# Designing a minibinder against an anti-sigma factor antagonist

The target was an anti-sigma factor antagonist from Pseudomonadota.

Target sequence: MRVAKEVRDDRTVLSIQEDRIDAHNSGELKDVVLKTLEGGAQNVVIDLARVQFIDSSGLGALLSGYKNASLRSSGFALAGLQPRVRSMFELTRLHRVFDIYPSLQLALSA

Starting binder: SLKEIFEEILEEAGVDFSFSKKGYVTFYLPKSKKKDWIRIYYNYLNGKAKVFKIESNDGDSDYIDLDFLFDMLEFLLEKYKKEEKQ

All structures and binding effects here were computed, not measured, and could be mistaken.

## Step 1: L29A+S32M+I64K

The binder's Leu29 rested against target Arg93 and its Ile64 against target Ser56, while Ser32 made no lasting contact. In the prediction, this variant behaved as a severely compromised binder and was dropped. No reliable complex emerged. Trimming Leu29 or putting a charge at position 64 may have hurt, but the substitutions were not tested separately.

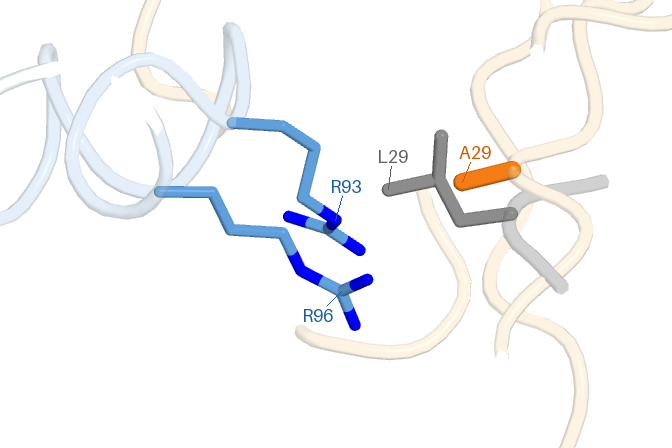
L29A near target Arg93 and Arg96, with the variant overlaid on the parent's pose (old side chain gray, new one orange, target blue). Here and below, any dashes link polar atoms that lie close in one sampled model; the description keeps to bonds found in a majority of the models.

## Step 2: Y63L

Tyr63, on a binder strand, only grazed target Ser56. The complex with Y63L was predicted to be far looser than with the parent sequence. Leucine grazed the same serine, so the contacts do not explain the loss. The aromatic ring may have supported the binder's own fold.

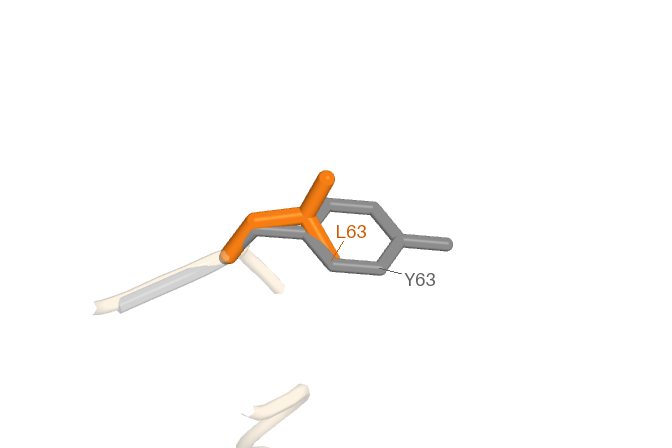
Y63L, with no target residue near enough to draw.

## Step 3: I38R+F75Y

Binder Ile38 lay against target Arg93, and Phe75, on the binder's second helix, met target Leu63, Tyr66, Lys67 and Val97. Predicted affinity fell sharply, and the variant could not be placed with confidence. An arginine beside Arg93 could cause repulsion, and tyrosine's hydroxyl could crowd a largely nonpolar patch.

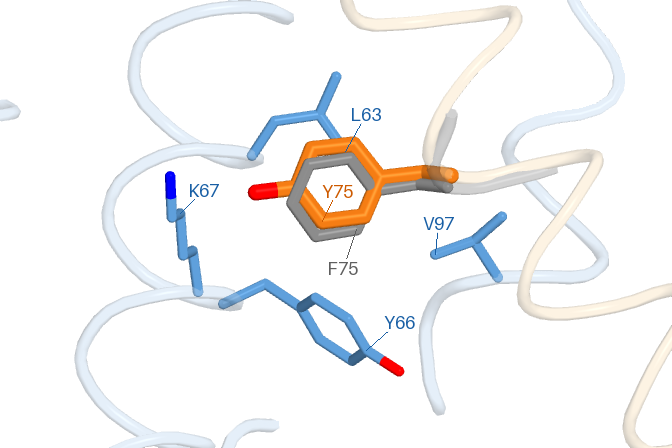
F75Y with target Leu63, Tyr66, Lys67 and Val97.

## Step 4: I38S+E55M

This step again replaced the binder's Ile38, next to target Arg93, along with Glu55, which brushed target Leu91. The variant was expected to bind much worse, and its pose was uncertain. Both polar replacements at position 38 had accompanied large losses, hinting that it needs a hydrophobic side chain, though neither came alone.

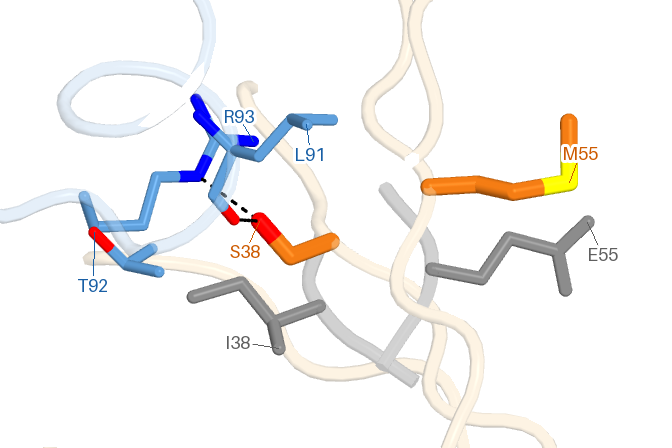
I38S+E55M with target Leu91, Thr92 and Arg93.

## Step 5: F75V

Binder Phe75 sat among target Leu63, Tyr66, Lys67 and Val97. The binder bearing F75V was predicted to stick better than the parent sequence, and took its place. Valine kept the same neighbors, while binder Asp71 and Glu74 gained salt bridges to target Lys67. The smaller side chain may have let these acids approach the lysine while still covering the nonpolar patch.

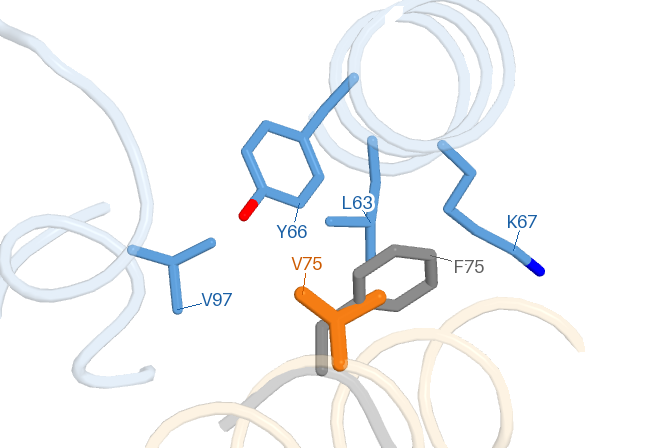
F75V with target Leu63, Tyr66, Lys67 and Val97.

## Step 6: F68Y+L76Q

Binder Phe68 nestled among target Ser56, Leu59, Gly60, Leu63, Thr92 and Leu94, and Leu76 leaned on target Arg93. Together, the substitutions appeared to strongly disfavor predicted binding, leaving no dependable pose. Both added polar groups at hydrophobic positions, where shedding water without finding a hydrogen-bond partner would be costly.

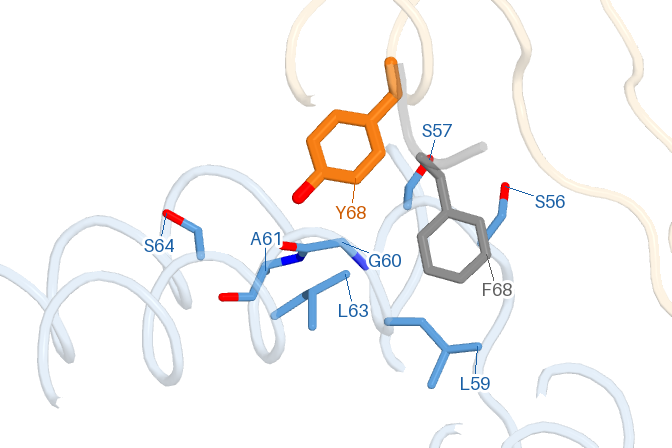
F68Y overlaid on the parent's pose, with target residues including Ser56, Leu59, Gly60 and Leu63.

## Step 7: M72I

Met72, on the binder's second helix, touched target Thr92 and Leu94. Variant M72I behaved as a much weaker binder in the model. Isoleucine kept Thr92 but lost Leu94. Elsewhere, binder Asp62 left target Met88, and binder Ile64 and Asp65 left target Ser56. A shorter side chain that branches near the backbone probably fitted poorly and shifted the surrounding interface.

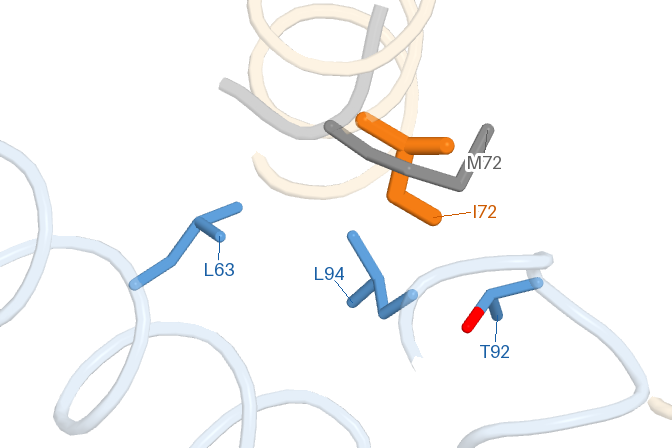
M72I with target Leu63, Thr92 and Leu94.

## Step 8: D60R+D65N

On the binder's fifth strand, Asp60 skimmed target Ser87 and Leu91, and Asp65 hydrogen-bonded to target Ser56. The new complex was predicted to be tighter, and this variant became the parent sequence.

Arg60 formed a salt bridge with target Glu90 and hydrogen-bonded to the side chain and backbone of target Ser87. Asn65 held target Ser56 and added a bond through its own backbone. At target Arg93, binder Trp37 gained a backbone hydrogen bond while Asp58 lost its salt bridge. A long, positive side chain plausibly suited Glu90 better than an acid did, but either substitution could have driven the gain.

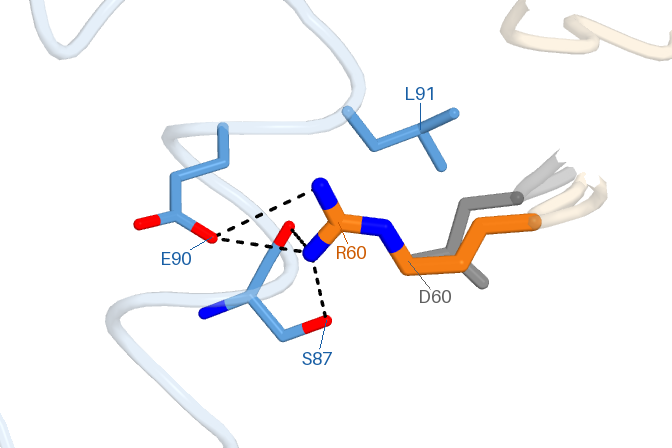
D60R with target Ser87, Glu90 and Leu91.

## Step 9: D36E+S56I+L76V

Binder Asp36 formed salt bridges with target Arg93 and Arg96, while binder Ser56 hydrogen-bonded to Arg93 and Leu76 lay against it. Predicted affinity stayed about level, so the parent sequence was kept.

Glu36 bridged only to Arg96, Ile56 traded the hydrogen bond for packing against target Leu91 and Arg93, and Val76 still reached Arg93. Binder Glu83 gained a salt bridge to Arg96, but Arg60 lost its bond to the backbone of target Ser87. The gains and losses may have canceled.

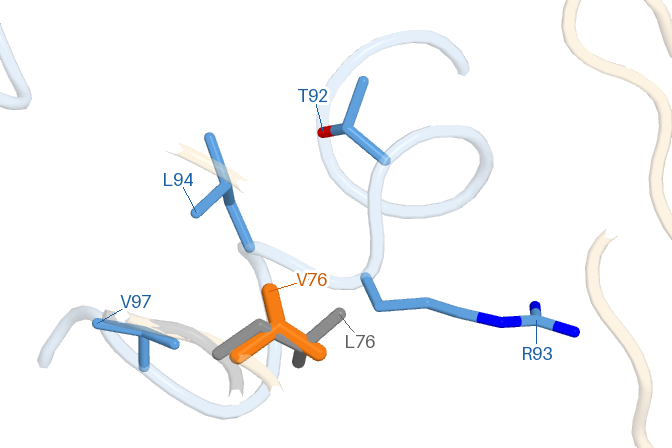
L76V with target Thr92, Arg93, Leu94 and Val97.

## Step 10: S56D

The binder's Ser56 hydrogen-bonded to target Arg93. The S56D variant was expected to bind about equally well and was not kept. Aspartate made a salt bridge with Arg93 and touched target Leu91. However, binder Arg60 lost its bonds to target Ser87 and sat near the like-charged Arg93, which may have offset the new attraction.

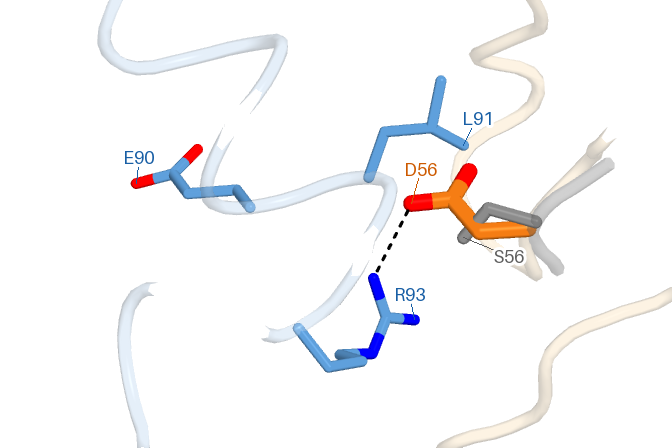
S56D with target Glu90, Leu91 and Arg93.

## Step 11: I54L+M72L

Binder Ile54 touched target Leu91 and Thr92, and Met72 touched target Thr92 and Leu94. This binder was predicted to stick less well than the parent sequence. Leu72 kept methionine's partners, while Leu54 lost Thr92. Both substitutions preserved hydrophobicity, so shape may have mattered, though it is unclear at which position.

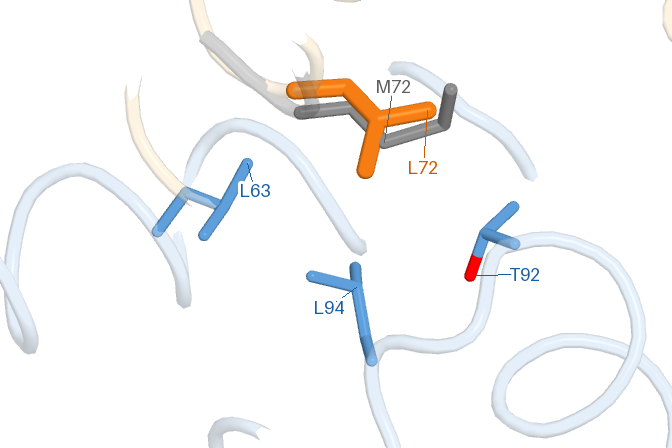
M72L with target Leu63, Thr92 and Leu94.

## Step 12: D36Q+I54V+N57Q

Binder Asp36 paired with target Arg93 and Arg96, Ile54 met target Leu91 and Thr92, and Asn57 hydrogen-bonded to Arg93. As a group, the substitutions heavily disfavored computed binding. Gln36 hardly reached either arginine, Val54 lost Thr92, and binder Ser56 lost its bond to Arg93, although Gln57 kept one. Removing an acid beside the arginines was a plausible cause, as was thinner packing.

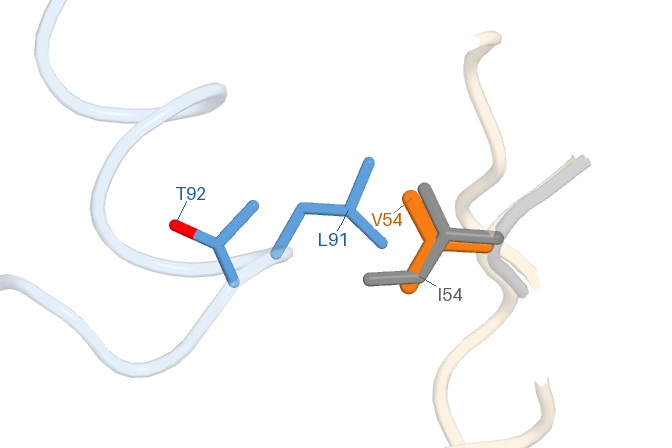
I54V with target Leu91 and Thr92.

## Step 13: I38L+N57S+L76V

These binder positions all met target Arg93, Ile38 and Leu76 through packing and Asn57 through a hydrogen bond. The variant behaved as an improved binder in the prediction and became the parent sequence.

Leu38 and Val76 stayed against Arg93, while Ser57 made only glancing contact. Binder Glu83 gained a salt bridge to target Arg96 as Asp36 lost its own, and Arg60 settled against target Glu90. Hydrophobic reshaping around Arg93 may have helped, but no substitution could be singled out. Binder Ile54 also lost target Thr92, so that contact alone was unlikely to explain steps 11 and 12.

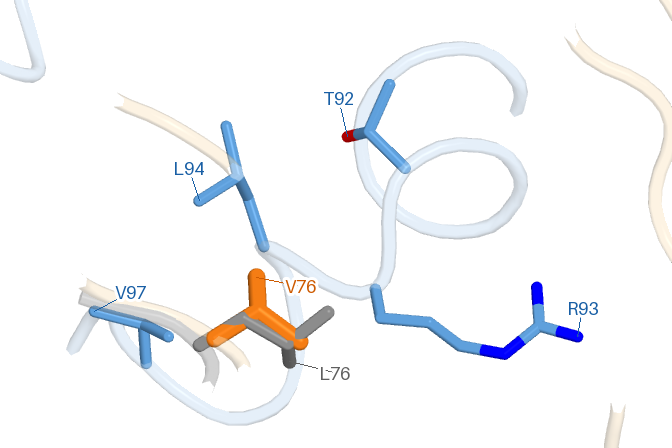
L76V with target Thr92, Arg93, Leu94 and Val97.

## Step 14: S56Q+F68W

Binder Ser56 hydrogen-bonded to target Arg93, and Phe68 sat among target Ser56, Leu59, Gly60, Thr92 and Leu94. The resulting complex was predicted to be far looser.

Gln56 kept the bond to Arg93. Trp68 reached target Leu63 and the backbone of target Ser56 but lost Thr92. Binder Arg60 and Asp62 also lost contacts around target Ser87, Met88 and Glu90. Since position 56 had tolerated other residues, the bulky indole was the likelier cause, though it was never tested alone.

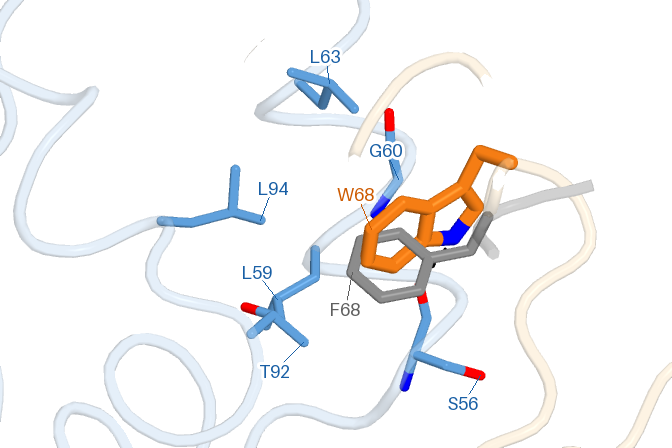
F68W with target Ser56, Leu59, Gly60, Leu63, Thr92 and Leu94.

## Step 15: I64V

Binder Ile64 rested against target Ser56. Predicted affinity was essentially flat, and the parent sequence stayed. Valine kept the contact, and binder Ser57 gained a hydrogen bond to target Arg93. Isoleucine's extra carbon apparently contributed little.

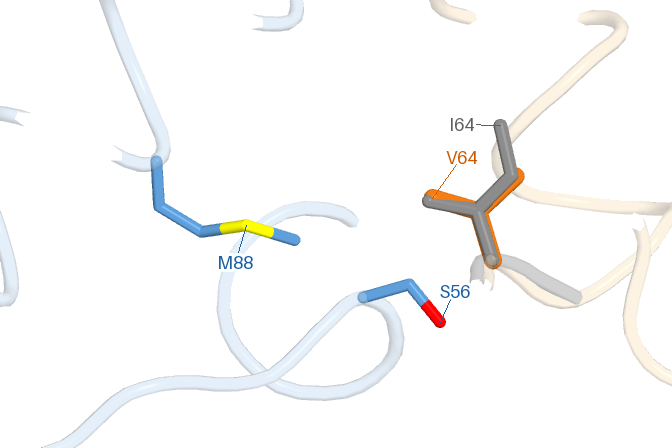
I64V with target Ser56 and Met88.

## Step 16: L2M+I64V

Leu2, on the binder's first helix, had no persistent target contact, while Ile64 touched target Ser56. The variant was expected to bind about equally well and was set aside. Met2 stayed out of the interface and Val64 kept its contact, which probably explains the lack of effect.

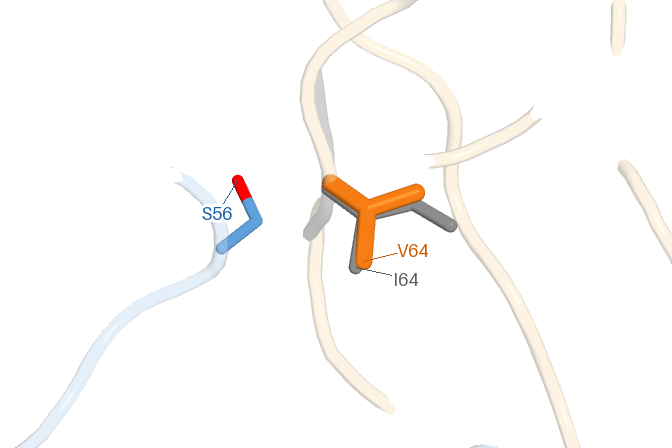
I64V with target Ser56.

## Step 17: F6I+K31D+I64V

Binder Phe6 and Lys31 did not consistently touch the target, and Ile64 lay against target Ser56. This binder was predicted to stick about as well as the parent sequence, which was retained. Ile6 and Asp31 remained off the interface, and Val64 kept its contact. Small shifts may have balanced out: binder Ser57 and Arg60 gained contacts, while Ile54 and Met72 lost some.

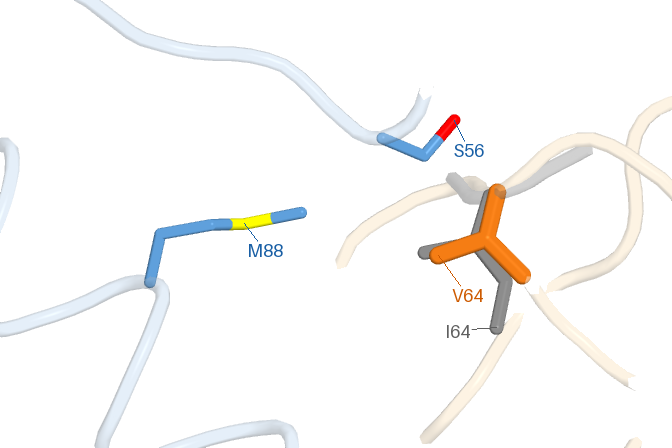
I64V with target Ser56 and Met88.

## What this target wants from a binder

The best design came from step 13 and carried I38L+N57S+D60R+D65N+F75V+L76V. It had a confidently modelled interface and was predicted to bind far better than the starting binder.

Final binder: SLKEIFEEILEEAGVDFSFSKKGYVTFYLPKSKKKDWLRIYYNYLNGKAKVFKIESSDGRSDYINLDFLFDMLEVVLEKYKKEEKQ

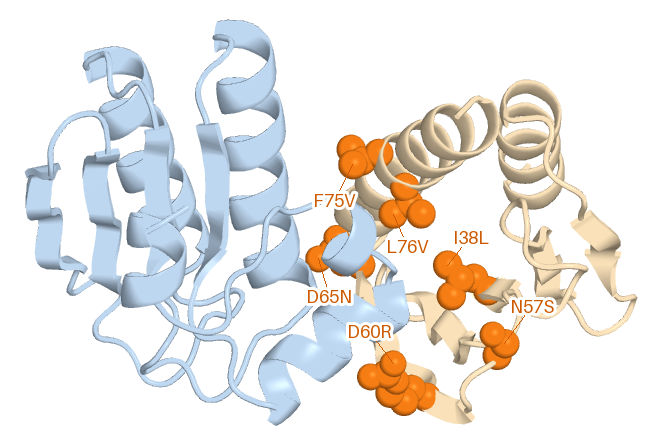
The final complex, with the target pale blue, the binder pale orange and side chains that differ from the start as orange spheres.

The predictions favored a closely fitted hydrophobic center on the binder's second helix: Phe68 against target Leu59, Gly60, Thr92 and Leu94, Met72 against Thr92 and Leu94, and a compact Val75 against Leu63, Lys67 and Val97. Binder Leu29, Leu38 and Val76 gave target Arg93 nonpolar surfaces to lie on, and Ile54 covered target Leu91.

Around that center, they favored complementary charges and hydrogen bonds. Binder Asp36 faced target Arg93, Glu83 faced Arg96, and Asp71 and Glu74 faced Lys67. Binder Arg60 engaged target Ser87 and Glu90, and Asn65 held target Ser56. Binder position 56 accepted serine or aspartate, and position 64 isoleucine or valine.

The clearest substitutions to avoid were M72I and Y63L, each of which caused a large predicted loss alone. Evidence from combined substitutions also argued against polar residues at binder positions 38 and 76, larger rings at 68, and removing the acid at 36.